# Designing a nanobody against tellurite resistance protein TerB

The target was tellurite resistance protein TerB from Rhizobium sp. RU36D.

Target sequence: MLAIVRDEAAILASVSRSDGIMKPVETSAMLDYLLWRIERHGIYPTDDEAENIRRYLERLRPGPDAIDRAVRNLGNLDHRTLARMFGACVAVMDADGVRRREERNLINSLAVELTGVSLF

Starting nanobody, numbered sequentially along the chain: EVQLVESGGGTVQPGGSLRLSCEVSGTGITVLAMGWDRQAPGKQRELVATIVNVHLPKYADSVKGRFAISRDKDKNTVYLEMNNLKPEDTAVYYCDVFYYDGGSSRFAESWGQGTQVTVSS

In silico complex, binder last:
Amino acid sequence: MLAIVRDEAAILASVSRSDGIMKPVETSAMLDYLLWRIERHGIYPTDDEAENIRRYLERLRPGPDAIDRAVRNLGNLDHRTLARMFGACVAVMDADGVRRREERNLINSLAVELTGVSLF
Amino acid sequence: EVQLVESGGGTVQPGGSLRLSCEVSGTGITVLAMGWDRQAPGKQRELVATIVNVHLPKYADSVKGRFAISRDKDKNTVYLEMNNLKPEDTAVYYCDVFYYDGGSSRFAESWGQGTQVTVSS
């Protein structure tokens, strides 16, 4: 089930870690989105499997190669799925009520690369 | 937990214009993206336009340059301005929303009941 969402997890983790610290509320928002994505494939994770995905996210440190692969693969997604993913990026960025410049800049950079226009 | 109220459909002549509206309401939700689909008789439902927050509008190729999506963030209302309408645009148009429900800690999507657009002489 992680293979379904691996590229999106890399993108979300890079947004969350853009200032060096992934907060628990950001991890929870990422998990909620990835579980929703997995369920859209007809797979329903158990509580233990969801907790394993949470632990994976807490340890995830995507390197440049993982990000480049994620961007290439996500460029194949349809417009609706990309809109959902960028909505999730904003939700992660805003999860603690504080919007940070590093997160905003990264989201804009990804939006330009994947869609040709910035989000903000 | 959300309600979508669509309006603005109707019948117009080719070359005419219509403006669709969709208001989203619900307690404890955060609207993240909205959009419009359409379904013509005997055809599959297709994406028309999406918008993330109040930015990043995207369109199906068949409507680029004729349709414009926008959102009023204060009202959680999405609009579809349809110009230079063609008979091929005849369909039921459905509003959609992607949101986070803080009460259940879940992402979700919902669809409106649809509004009919008919383009005929």

All structures and effects on binding described here were computed, and none has been tested by experiment.

## 1. Mutating position 98

The mutation F98->E made the starting design far less likely to bind, by the model. In the binder's CDR3, F98 had rested against target Y33, W36 and R84. With glutamate there, the nanobody could not be placed reliably. A carboxylate was probably a poor substitute for a ring among aromatic neighbors, even with an arginine nearby.

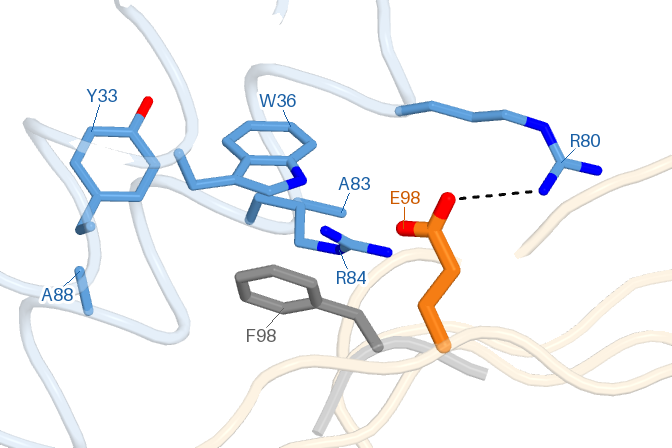
F98->E with target Y33, W36 and R84, showing the old side chain in gray, the new one in orange and target residues in blue. In every panel, a dashed line is a polar contact in that particular model; the text follows the consensus of the predictions, so the two can differ.

## 2. Mutating positions 56 and 96

Together, L56->E and D96->N gave a predicted loss against the starting design. Binder L56, in CDR2, had nestled among target F86, T115, V117 and L119, whereas glutamate only grazed V117. In CDR3, asparagine replaced salt bridges to target R80 and R84 with a hydrogen bond to R80, and the pose shifted. Either charging a hydrophobic contact or neutralizing an ion pair could have been responsible.

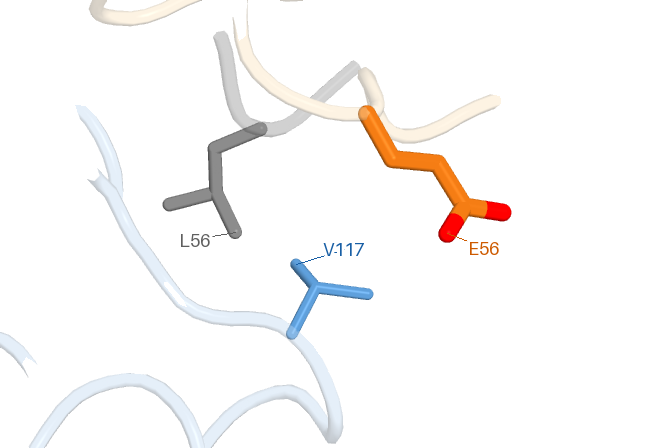
L56->E near target V117, with the old binder laid onto the new pose.

## 3. Mutating positions 106 and 107

The CDR3 pair R106->Q and F107->W was predicted to diminish binding sharply. Binder R106 had formed a salt bridge with target E39, and F107 had lain against target D32, Y33, W36 and A91. The variant had no dependable pose. Glutamine lacks the charge for that bridge, and tryptophan may have been too bulky, but the two effects were not separated.

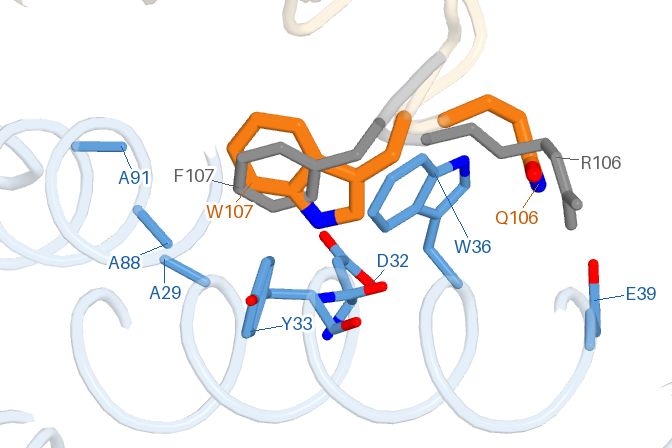
F107->W and R106->Q near target Y33, W36 and E39, with the variant laid onto the earlier pose.

## 4. Mutating positions 55, 97, 100 and 109

Combining H55->P, V97->K, Y100->N and E109->Y produced a large predicted loss. Binder H55 had touched target L119, V97 had brushed target R84, and Y100 had hydrogen-bonded to target D32. Binder E109 had met target W36 and paired with R40 and R84. The model found no convincing placement for the variant, leaving the cause unresolved, and the starting design remained the running best.

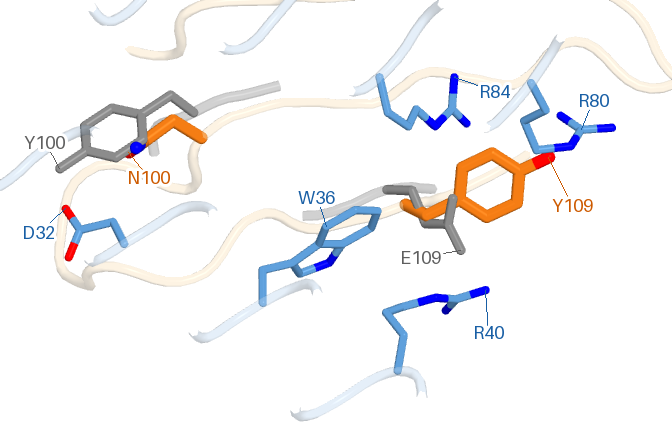
E109->Y and Y100->N near target D32, W36, R40 and R84, with the variant laid onto the earlier pose.

## 5. Mutating positions 32, 56, 96 and 98

With L32->V, L56->P, D96->E and F98->M, the nanobody was predicted to bind much more weakly. It adopted a different pose, in which CDR1 residue 32 left target G87 and A91 for T115, and P56 had no stable partner. Binder E96 paired with target R80 and hydrogen-bonded to H79, while M98 lay against target H79 and A83. Altering several hydrophobic contacts at once may have left too little to hold the original orientation.

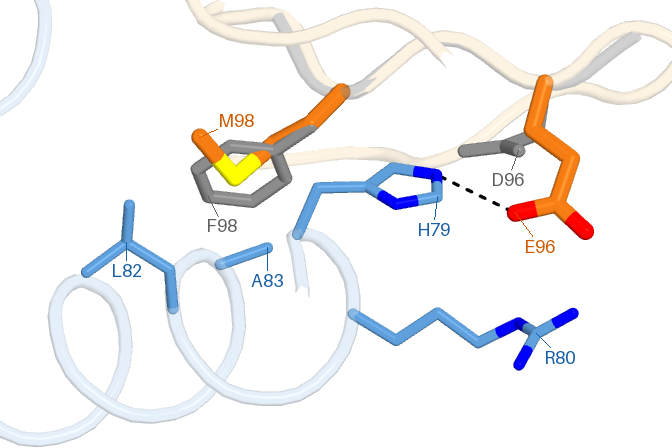
F98->M and D96->E near target H79, R80 and A83, with the old binder laid onto the new pose.

## 6. Mutating position 58

The mutation K58->Q was predicted to boost binding, and the variant became the running best. The CDR2 lysine had touched target H79 and hydrogen-bonded to the backbone of T115. Glutamine instead bonded to both the backbone and side chain of H79. Its neutral amide can donate and accept hydrogen bonds, which plausibly suited this histidine. Binder T50 and L56 also gained contact with target A83 and A111, respectively, although binder D96 lost its bridge to R84.

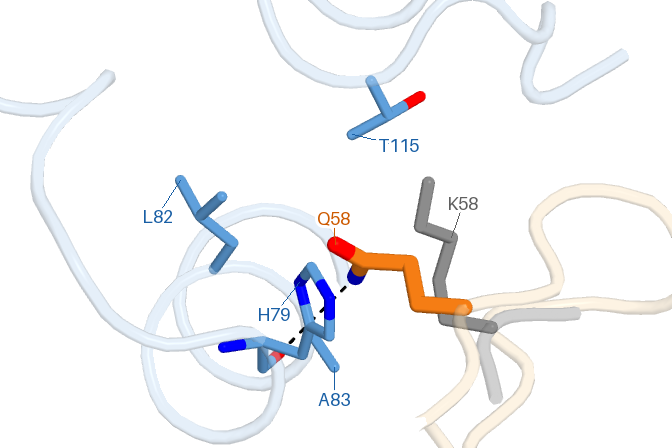
K58->Q with target H79 and T115.

## 7. Mutating positions 55 and 105

Adding H55->S and S105->G left predicted binding about the same, and neither was kept. Serine traded the histidine's packing against target L119 and F120 for a hydrogen bond to the L119 backbone. Binder residue 105 skimmed target D32 before and after. Binder F107 gained a backbone hydrogen bond to target W36, while L56 lost touch with target A111 and V117, so the changes may have canceled out.

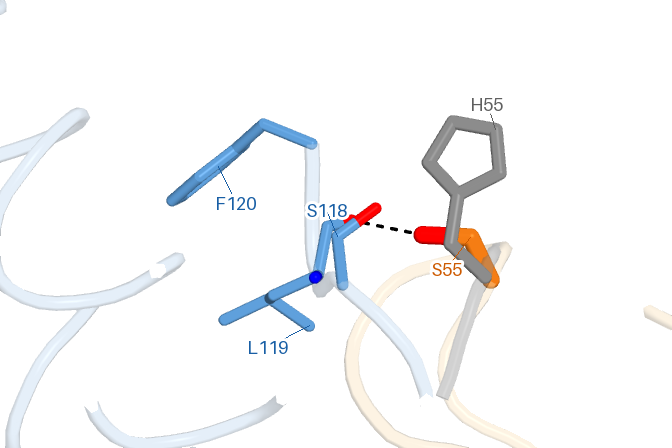
H55->S with target L119 and F120.

## 8. Mutating positions 53, 55, 101 and 108

The set N53->E, H55->T, D101->N and A108->G brought a predicted gain, and all four entered the running best. In CDR2, N53 had scarcely reached target L119 and F120. Glutamate lay against these and V90 and formed a salt bridge with target R99, despite the like charge of target D94 nearby. Binder T55 hydrogen-bonded to the L119 backbone, and F98 added contact with target G87.

Binder residue 101 still had no lasting contact, and 108 remained marginal. Since serine at 55 had made the same kind of bond without a net gain, E53 was the likeliest contributor, though it was not tested alone.

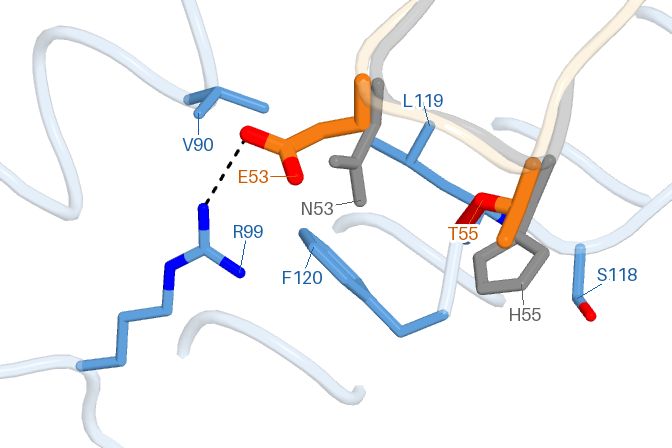
N53->E and H55->T with target V90, R99, L119 and F120.

## 9. Mutating positions 53 and 98

After E53->W and F98->I, the design was far less likely to bind than the running best, by the model. Tryptophan touched target V90, R99 and F120 but could not form the salt bridge. Isoleucine contacted target A83 and R84, leaving Y33, W36 and G87, and binder Q58 lost its bond to the target H79 backbone. New contacts elsewhere apparently did not compensate.

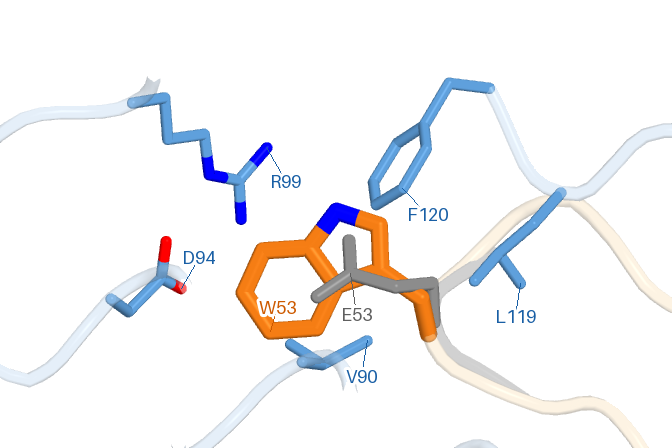
E53->W with target V90, R99 and F120.

## 10. Mutating positions 32, 59, 107 and 109

A large predicted loss followed L32->V, Y59->F, F107->L and E109->A. The variant's pose was too uncertain to interpret. Three mutations shrank binder side chains that had covered target G87 and A91 (L32), spanned D32, Y33, W36, A88 and A91 (F107), or paired with R40 and R84 (E109). Binder Y59 had bonded to target H79 through its backbone, so losing its hydroxyl seemed a less likely cause.

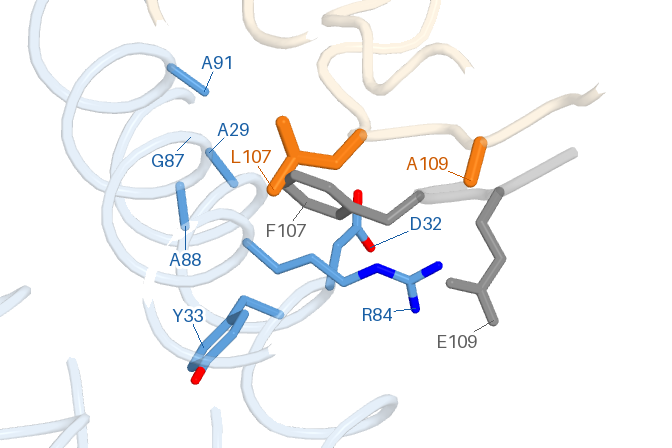
F107->L and E109->A with target D32, Y33, R84, A88 and A91.

## 11. Mutating positions 98 and 100

The nanobody carrying F98->Y and Y100->N was predicted to bind far more weakly. Tyrosine at 98 kept target W36, R84 and G87 and added a hydrogen bond to the R84 backbone, but lost Y33. The shorter N100 gave up the packing and hydrogen bond with target D32 and merely brushed A91. Keeping a ring at 98 was thus not enough, although the loss could have come from either position.

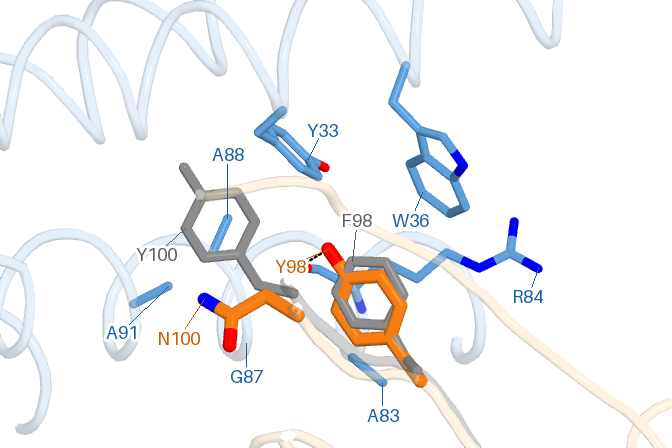
F98->Y and Y100->N with target Y33, W36, R84 and A91.

## 12. Mutating positions 55 and 57

With T55->N and P57->K, the design was predicted to bind more tightly, and both were carried into the running best. Where threonine had bonded to the target L119 backbone, asparagine bonded to the backbone and side chain of target S118 while resting against L119. Binder K57 only just reached target V117, and E53 lost contact with target V90. The amide's fit to this target loop was a plausible explanation, but removing proline may also have relaxed CDR2.

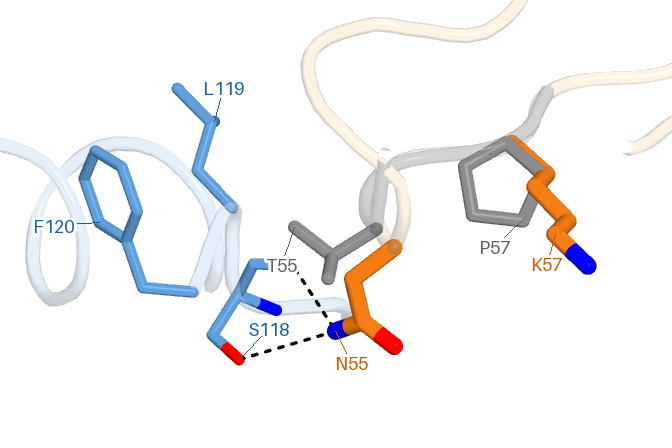
T55->N and P57->K with target S118, L119 and F120.

## 13. Mutating positions 32, 59, 98 and 109

The mutations L32->V, Y59->I, F98->G and E109->D were predicted to diminish binding. Binder V32 kept target G87 but lost A91, I59 lost the backbone bond to target H79, and G98 gave up nearly all the ring's contacts. Binder D109 paired with target R40 as well as R84, and binder A33 settled against target A83 and R84. These contacts may have softened the loss, but they did not clearly explain why it was milder than with other replacements of F98.

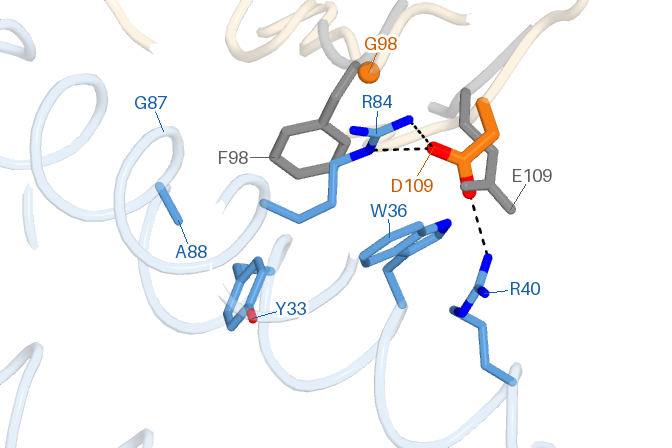
E109->D and F98->G with target Y33, W36, R40 and R84.

## 14. Mutating positions 32, 50, 56 and 98

Introducing L32->Y, T50->V, L56->V and F98->D caused a steep predicted loss. Binder Y32 added contact with target V90, and residue 50 switched from target A83 to H79. The shorter V56 retained target T115 and L119 but lost F86 and V117. Binder D98 exchanged aromatic packing for salt bridges with target R80 and R84, which suggested that new ion pairs could not make up for the lost hydrophobic contacts.

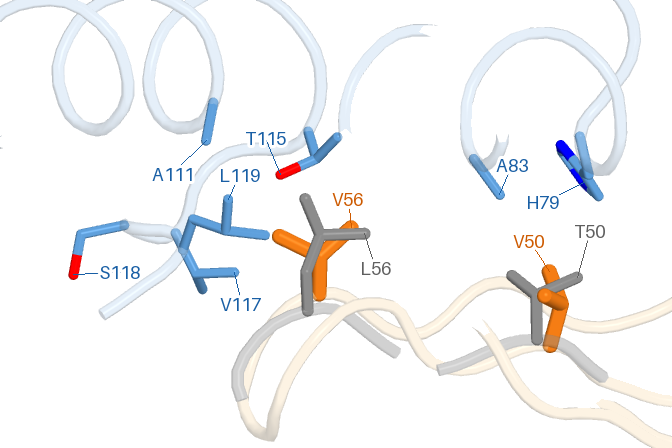
L56->V and T50->V with target H79, A83, T115, V117 and L119.

## 15. Mutating positions 59 and 109

Predicted binding was essentially unchanged by Y59->D and E109->T, so the running best stood. Binder D59 lost the backbone bond to target H79. Binder T109 stayed against target W36 without the salt bridge to R84, and F98 lost contact with target G87. Neither polar interaction appeared essential in this setting.

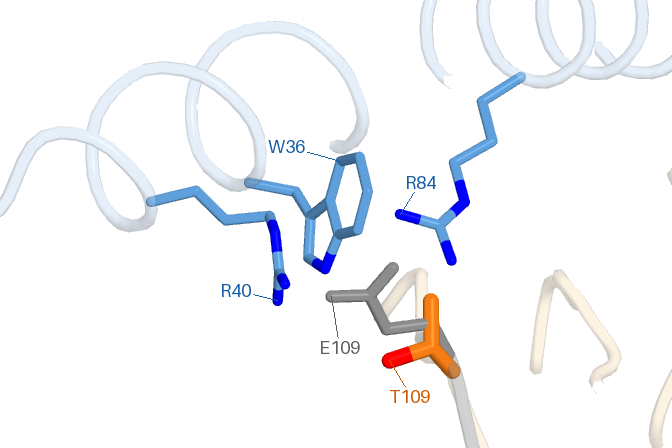
E109->T with target W36, R40 and R84.

## What the predictions favor

The best design came from step 12 and carried N53->E, H55->N, P57->K, K58->Q, D101->N and A108->G. It had a confidently modeled interface and was predicted to bind far more tightly than the starting design.

Final sequence: EVQLVESGGGTVQPGGSLRLSCEVSGTGITVLAMGWDRQAPGKQRELVATIVEVNLKQYADSVKGRFAISRDKDKNTVYLEMNNLKPEDTAVYYCDVFYYNGGSSRFGESWGQGTQVTVSS

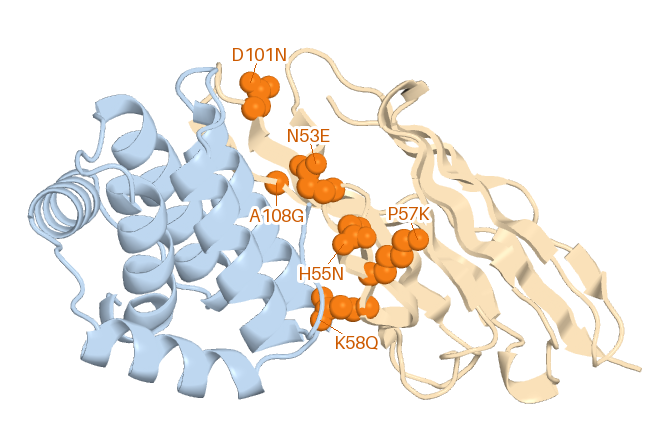
The final complex, with the target in pale blue, the binder in pale orange and side chains that differ from the start as orange spheres.

The predictions favor a hydrophobic core in which binder F98 and F107 meet target Y33 and W36, L32 covers target G87 and A91, and V52 and L56 lie against target F86 and L119. Around it, they favor Y100 beside target D32 and acidic D37 and D96 facing target R80. The gains all included CDR2 mutations: glutamine at 58 for target H79, glutamate at 53 for target R99 and asparagine at 55 for target S118, of which only the first was tested alone.

Positions 59 and 109 appear more tolerant. The predictions argue against replacing F98, especially with an acid, and, on the evidence of combined mutations, against shortening or charging L56 or altering L32, Y100 or F107.